# A minibinder against a GntR family transcriptional regulator: a study in mutations

The target is a transcriptional regulator of the GntR family from the Terrabacteria group; the chain shown may be a single domain of it.

Target sequence: MIQISYKDSRPIHEQVEDGIRRLVVSGALVPGEQLPSVRELASTLAINPNTIARAYRELEMQGYVCKVAGKGSFVSEGVPDDHQRITDLRSAFDEIATELLYLGIDLAALKKQLDKLACAMGGEGQND

Starting binder sequence: SEEEEEAEREARERFERILAEIKRIGGTNGKIMAELYKMLLENNDFEGVSPELREEMLRRLDEILQ

Folding the sequences together gives this model.
């Protein structure tokens, strides 16, 4: 059993949920790929299976993962339709961006950073 | 201390078992497990895991992910 410290105050199930979501968003997990079973992931990493199950349920509710009866869990084929998460992310982005602007970061620099992020997600050109 | 050395030995044995299982599974599932384990190591303190052991564990997980 993994013992949690003060280094990250979030519950392990939220950390696992966030980790898998990041793998999907980054493209390390692509739509249609199969995830390890709850039991396999839990036993391999020595994490409570209820913790893994909870993380998978949250990802399913958010639209990142879908469960296929008799087959297991897979990365969803579509873009997650999670309006609440989008709202929360927009609020967090606004707060961060506002403080950066207050601290004197040039607006053109922020726009350039967004363009770079969009390109990295497979936007323009062939540079990979 | 001898108690700290024993705890670190136990943590290392656990790591070796986890790493061996990740390698046995392989493929996409093995990489998912390695990424998740790496994230947990970066964000949590584990009993018996010294800073030196943590760095070794992270380095070896990175090798699997490359």

Everything reported here, structures and outcomes alike, is computed rather than measured: each effect is read from a predicted complex, judged at its binding interface.

1. With M to L at position 33, E to Q at 35, L to V at 41 and E to Q at 42 in place, the binder is predicted to fall far short of the starting design, which therefore remains the reference. All four positions lie on the binder's second helix. In the reference, M33 rests against target residues P36, E40, L41 and T44, and E35 lies against target L23. E42 only grazes target K7, and L41 has no lasting contact. The mutant's predicted complex is too uncertain for new contacts to be read, so the loss cannot be assigned to any one mutation.

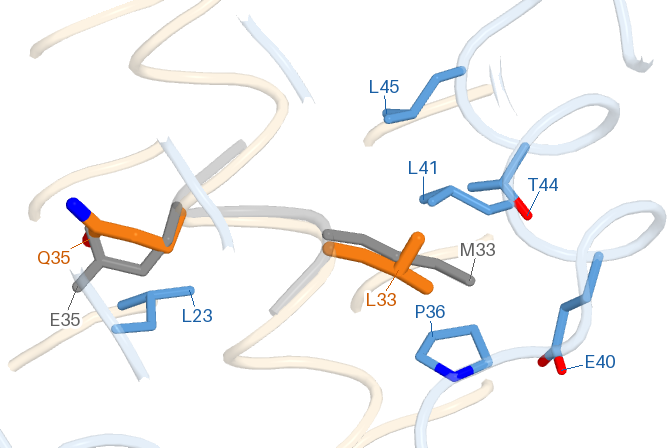
Binder mutations M33L and E35Q, with the old side chains in gray, the new ones in orange and target residues L23, P36, E40, L41, T44 and L45 in blue. Each close-up shows one of several predicted models, with close polar atoms joined by dashes; the text counts only contacts that most of the models share.

2. The mutant with L to K at position 41 and N to A at position 43 is predicted to engage the target far less strongly than the reference, which is kept. Both residues sit on helix 2. N43 lies against target D8 and hydrogen-bonds to it, backbone to backbone; L41 makes no steady contact. Alanine still has a backbone, so the mutation does not by itself remove that bond. The mutant gives no dependable arrangement, and the contacts do not explain the result.

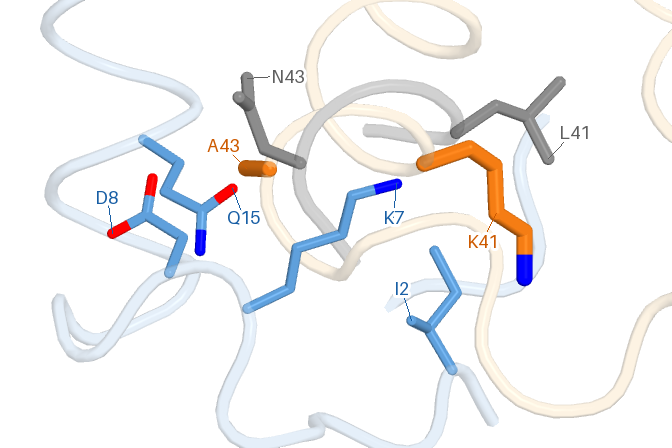
Binder mutations N43A and L41K, laid onto the earlier design's pose, with target residues I2, K7, D8 and Q15.

3. The predicted affinity conferred by I to A at position 25 exceeds that of the reference, and this mutant becomes the new reference. Position 25 is on helix 1, where isoleucine lightly touches target E40 and T44; alanine keeps only a slight touch on E40. Elsewhere, the K31 side chain gains a hydrogen bond to the backbone of target A28, I32 reaches target L35, and L36 reaches target L45. In exchange, I18 leaves L45, M33 leaves L41 and L40 leaves I47. Gains and losses are roughly even, so the contacts show that the larger side chain is dispensable here but not why the smaller one is preferred.

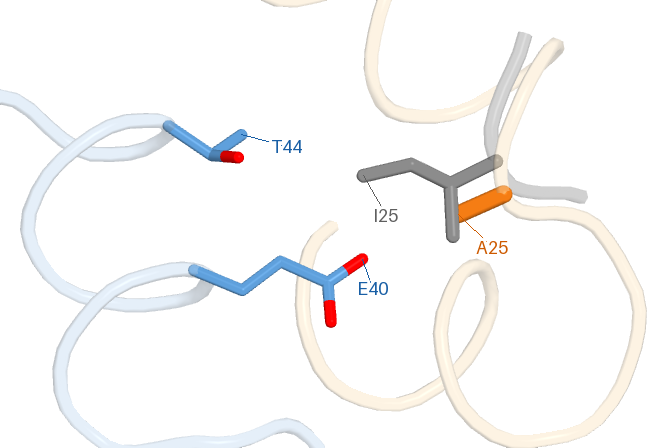
Binder mutation I25A, with target residues E40 and T44.

4. For N to Y at position 44, taken alone, the predicted affinity is far down, and the reference is unchanged. N44 sits in the loop after helix 2 and hydrogen-bonds to target Q15. With tyrosine there, the model finds no reliable way of placing the binder, so the fate of that bond is unknown. A likely reason is size: a bulky aromatic ring takes the place of a small polar amide. As the only mutation made, it carries the whole predicted loss.

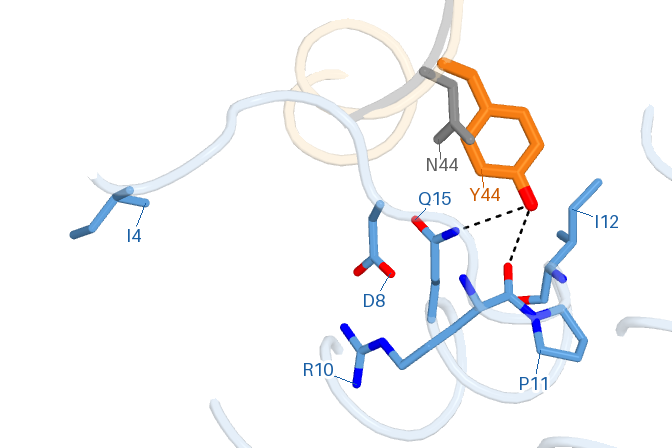
Binder mutation N44Y, with target residues I4, D8, R10, P11, I12 and Q15.

5. The grip of the mutant with R to Y at position 17, K to Q at 31, L to R at 36 and D to Q at 45 is predicted to loosen greatly, and the reference stands. On helix 2, L36 nestles against target G19, I20, L41 and L45, while the K31 side chain hydrogen-bonds to the backbone of target A28. In the loop, D45 forms a salt bridge with target K7. R17, on helix 1, has no steady contact. The mutant's interface cannot be read with confidence. Placing a charge among the largely hydrophobic neighbors of L36 may contribute, but the four mutations are not separated.

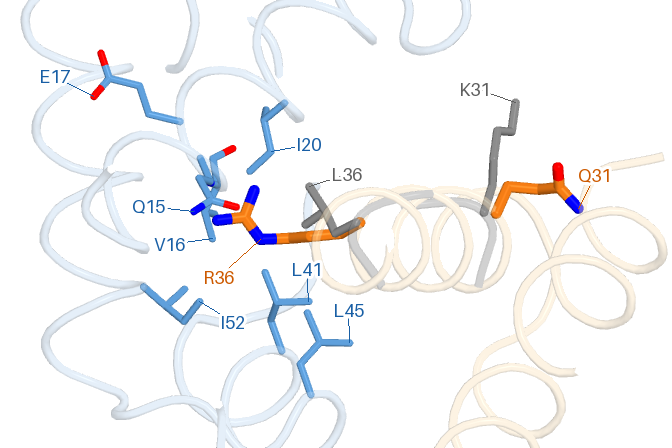
Binder mutations L36R and K31Q, laid onto the earlier design's pose, with target residues Q15, V16, E17, I20, L41, L45 and I52.

6. With R to M at position 14, E to N at 21, M to Y at 39 and L to N at 40 in place, the binder is expected to do far worse than the reference, which is retained. E21, on helix 1, lies against target T44, and R14 on the same helix touches nothing steadily. On helix 2, M39 sits against target Q15, and L40 against target I12 and Q15. The predicted complex loses its definition. Swapping L40 for a polar asparagine probably suits I12 poorly, though the loss belongs to the group as a whole.

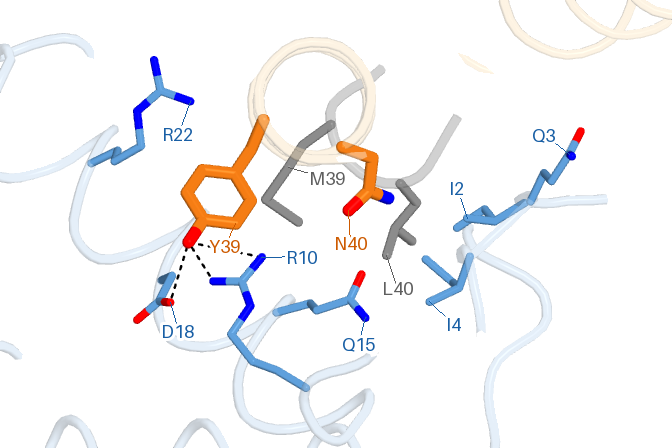
Binder mutations M39Y and L40N, with target residues I2, Q3, I4, R10, Q15, D18 and R22.

7. The mutant with N to L at position 29, M to R at 33, L to Y at 36 and Y to M at 37 is predicted to engage the target less strongly than the reference, which is carried on. All four lie on helix 2, and here the new interface can be read: the binder shifts. L29 extends from target P36 to E40, L41 and T44, ground largely held by M33 before. R33 moves to T44 and L45. Y36 gives up G19, I20 and L41, keeps L45 and adds I47, while M37 loses Y37's contact with L45. K31 gains a salt bridge with target E33 and T28 meets L35 and P36, but I32 leaves L29 and L35, and N44 loses its bond to Q15. The new contacts evidently do not make up for the old, though no single mutation can be blamed.

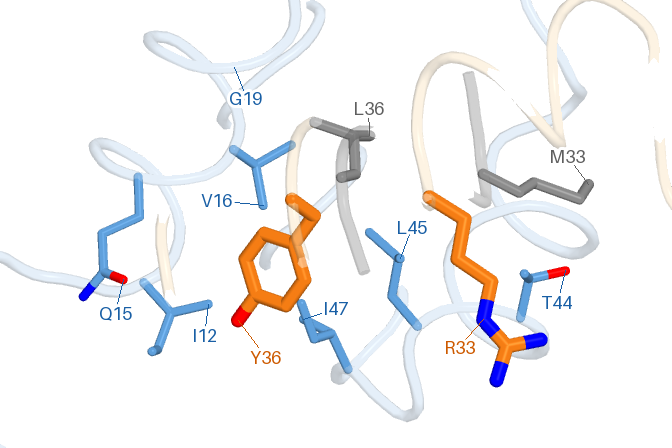
Binder mutations L36Y and M33R, with target residues I12, Q15, V16, G19, T44, L45 and I47.

8. The predicted affinity conferred by E to Y at position 21, I to K at 32, E to L at 35 and E to M at 47 trails that of the reference by a wide margin, so the reference holds. I32, on helix 2, sits against target L29, L35 and P36; E35, on the same helix, meets target L23. E21, on helix 1, meets T44, and E47, in the loop, has no steady contact. No trustworthy interface emerges for the mutant. A charged lysine is a poor match for the hydrophobic surroundings of I32, which may be part of the cause.

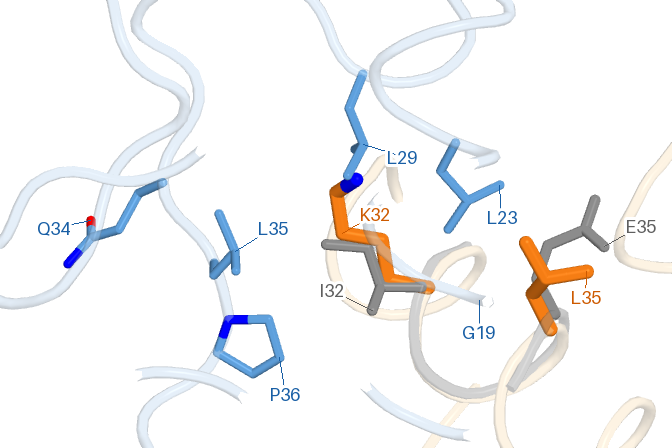
Binder mutations I32K and E35L, laid onto the earlier design's pose, with target residues G19, L23, L29, Q34, L35 and P36.

9. For T to K at position 28 together with F to Y at position 46, the predicted affinity is up, and this pair is carried forward as the new reference. T28, at the start of helix 2, hydrogen-bonds to target E33. K28 forms a salt bridge with E33, and its side chain also bonds to the backbone of target A28, a bond that K31 gives up. Position 46, in the loop, touches nothing steadily before or after. I18 regains L45 and M33 regains L41, while I32 leaves L35 and L36 leaves L45. Lysine's positive charge opposite E33 is a plausible source of the gain, but the two mutations are not tested apart.

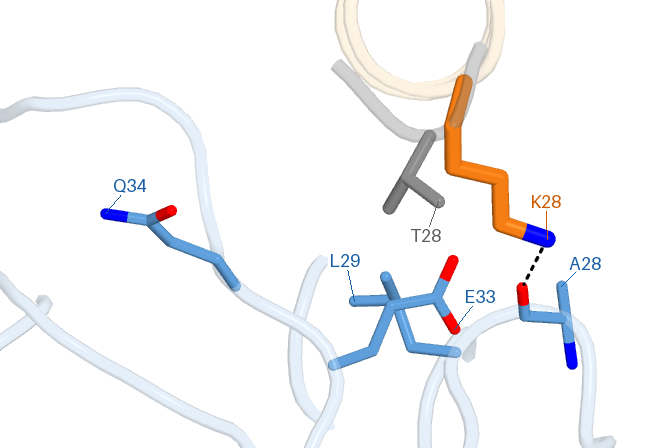
Binder mutation T28K, with target residues A28, L29, E33 and Q34.

10. The grip of the mutant with D to N at position 45, its only mutation, is predicted to loosen greatly, and the reference is not replaced. D45, in the loop after helix 2, lies against target K7 and forms a salt bridge with it. Asparagine is nearly the same size but carries no charge, so it cannot form that salt bridge. The likely reason for the loss is therefore the missing negative charge, although the mutant's interface is too poorly defined to confirm it.

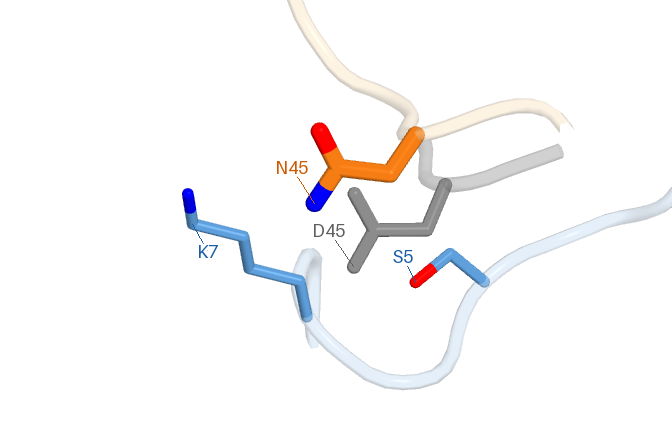
Binder mutation D45N, with target residues S5 and K7.

11. With A to V at position 25, E to A at 35, E to Q at 42 and L to I at 58 in place, the binder is predicted to outperform the reference and takes over that role. On helix 1, V25 lightly touches target T44 as well as E40. On helix 2, A35 keeps the contact with target L23 without glutamate's charge, while Q42 loses a faint touch on K7. Position 58, on helix 3, is away from the target throughout. I22 also gains a contact with target L45. An uncharged residue beside L23 seems reasonable chemistry, but the improvement belongs to the set.

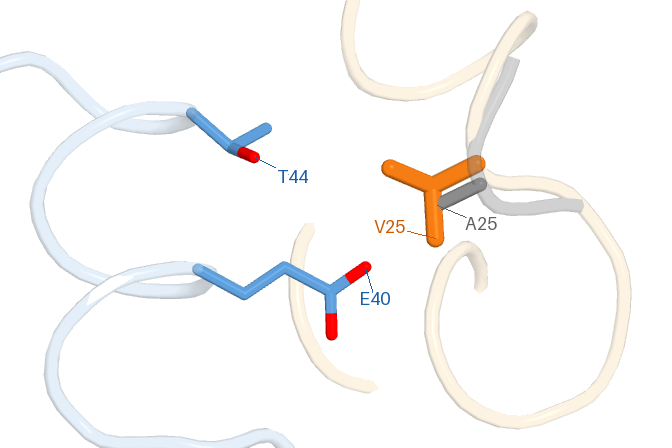
Binder mutation A25V, with target residues E40 and T44.

12. The mutant with I to R at position 18, I to V at 22, L to D at 40 and D to S at 45 is predicted to engage the target far less strongly than the reference, which stays in place. I18 and I22, on helix 1, both sit against target L45. L40, on helix 2, lies against I12 and Q15, and D45 now has only light contact with S5 and K7. The mutant yields no interface worth interpreting. Two new charges at hydrophobic contacts could well be harmful, but their effects are not isolated.

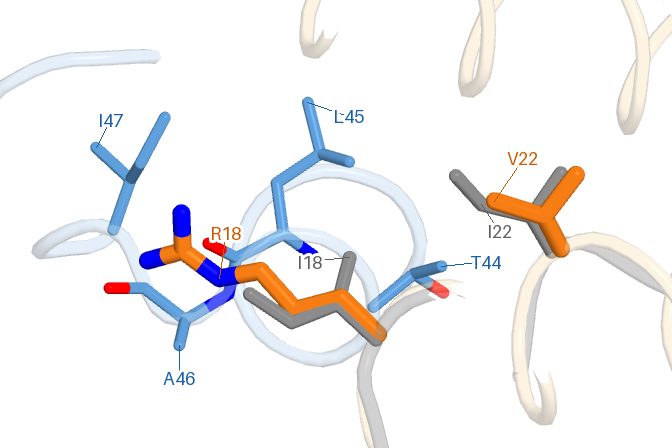
Binder mutations I18R and I22V, laid onto the earlier design's pose, with target residues T44, L45, A46 and I47.

13. The predicted affinity conferred by V to I at position 25, K to A at 28, N to L at 29 and N to F at 43 falls far below that of the reference, which is kept. V25, on helix 1, brushes target E40 and T44. On helix 2, K28 is lightly in touch with E33, N29 lies against P36, and N43 is marginally in contact with Q15. The model does not settle on a clear complex. Alanine at 28 removes the charge facing E33, one possible factor among four.

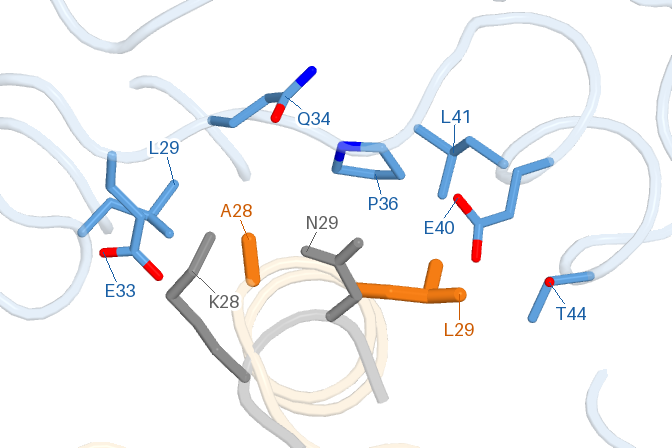
Binder mutations N29L and K28A, with target residues L29, E33, Q34, P36, E40, L41 and T44.

14. For I to V at position 22, I to D at 32, L to A at 40 and Q to N at 42, the predicted affinity is far down, and the reference is untouched. I22, on helix 1, meets target L45. On helix 2, I32 meets L29 and P36, L40 meets I12 and Q15, and Q42 meets nothing steadily. The new contacts are again unreadable. Aspartate puts a charge where I32 had hydrophobic company, a plausible but unproven cause.

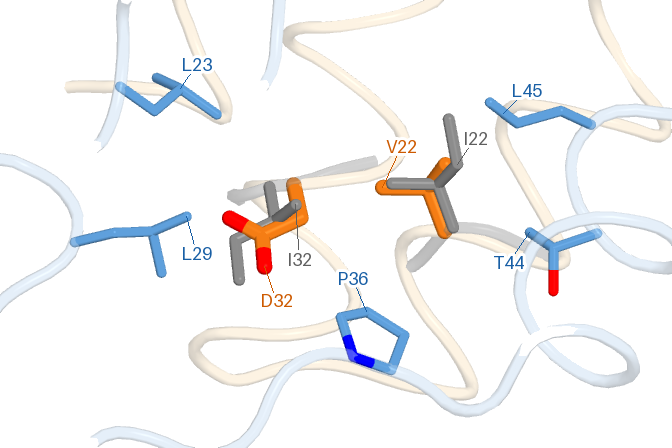
Binder mutations I32D and I22V, laid onto the earlier design's pose, with target residues L23, L29, P36, T44 and L45.

15. The grip of the mutant with R to E at position 17, E to T at 21, Y to E at 37 and Q to K at 42 is predicted to loosen greatly, and the reference remains. This time the contacts can be followed. On helix 1, T21 still lies against target T44, and position 17 is free of the target before and after. On helix 2, so is position 42, but E37 only skims L45, where Y37 had a firm contact. I22 also loses L45. Replacing an aromatic side chain with a charged one beside a leucine probably weakens this patch, though the other mutations may matter too.

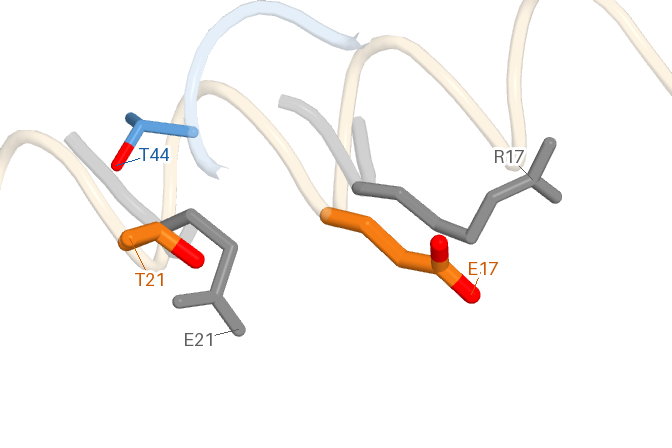
Binder mutations E21T and R17E, with target residue T44.

16. With M to Q at position 33 and N to M at position 44 in place, the binder is predicted to perform far worse than the reference, which goes forward unchanged. M33, on helix 2, spans target P36, E40, L41 and T44; N44, in the loop, hydrogen-bonds to Q15. No firm interface is predicted for the mutant. The pair exchanges the characters of the two sites, polar for hydrophobic and the reverse, which may suit neither, but the share of each is unknown.

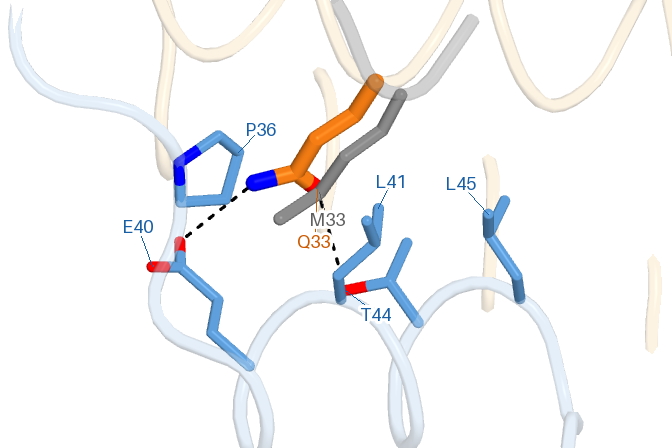
Binder mutation M33Q, with target residues P36, E40, L41, T44 and L45.

17. The mutant with I to N at position 18 and I to T at position 22 is predicted to engage the target far less strongly than the reference, which is retained. Both isoleucines, on helix 1, sit against target L45. N18 has only faint contact with S43, T44 and A46, and T22 only with T44. L40 gains a contact with L45, evidently too little to compensate. The likely reason is that two polar side chains replace the hydrophobic ones that covered this leucine.

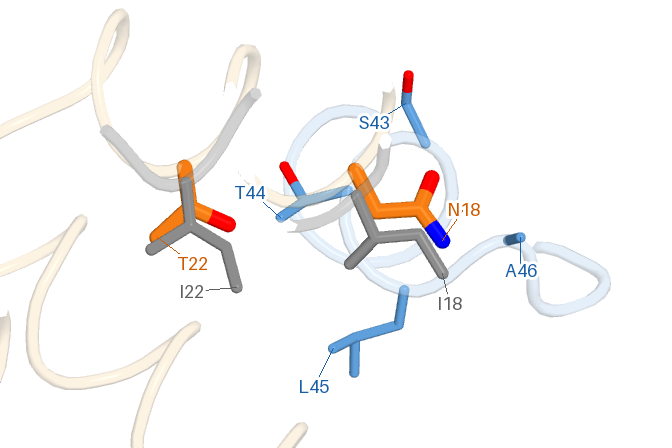
Binder mutations I18N and I22T, with target residues S43, T44, L45 and A46.

18. The predicted affinity conferred by R to D at position 14 and I to V at position 64 about equals that of the reference, which is not replaced. Position 14 is on helix 1 and position 64 on helix 3, and neither has a steady contact with the target before or after. That fits the small effect, even though the first mutation reverses a charge.

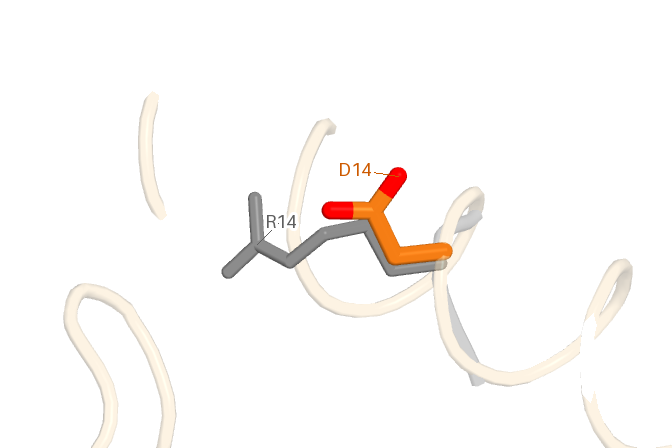
Binder mutation R14D, with no target residue close enough to be drawn.

The overall best is thus the mutant of paragraph 11, which carries V25, K28, A35, Q42, Y46 and I58. It is predicted to be far better than the starting design, with a confidently modelled interface.

Final binder sequence: SEEEEEAEREARERFERILAEIKRVGGKNGKIMAALYKMLLQNNDYEGVSPELREEMIRRLDEILQ

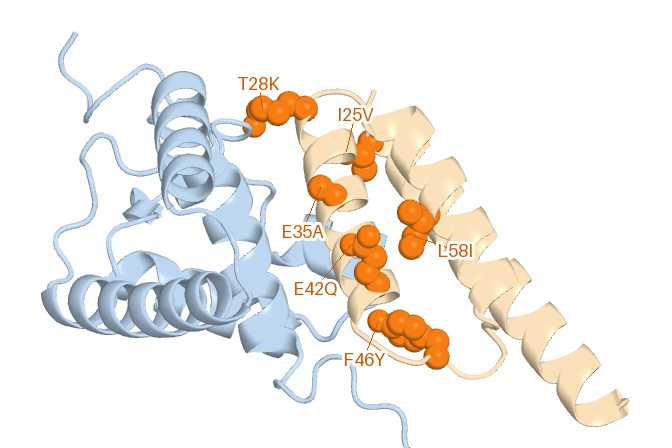
The whole final complex, with the target in pale blue, the binder in pale orange and the side chains that differ from the start as orange spheres.

What this target wants, as far as the predictions go, is a mostly hydrophobic face on the binder's first two helices, with a few well-placed polar groups at its edge. On helix 1, they favor isoleucine at 18 and 22 against target L45; making both polar is costly. On helix 2, they favor keeping I32 near L29 and P36, M33 across P36 to T44, L36 against G19, I20 and L41, Y37 on L45, and L40 by I12 and Q15. Every replacement tried at these five positions came in a losing group, so the case for each is suggestive rather than proven. Charged side chains there are best avoided.

The polar needs are more specific. Asparagine at 44, bonded to Q15, is favored, since tyrosine alone is predicted to be very damaging. Aspartate at 45 is favored too: asparagine alone costs a great deal, although the contact with K7 is faint in later models. Lysine at 28, near E33, arrived in a successful pair and is a reasonable choice.

Small or uncharged residues can serve at the margins. Alanine improves on isoleucine at 25, and valine there belongs to the best set, as does alanine at 35 beside L23. Positions that do not touch the target, such as 14 and 64, can sometimes change at little predicted cost, but lack of contact is no guarantee of safety.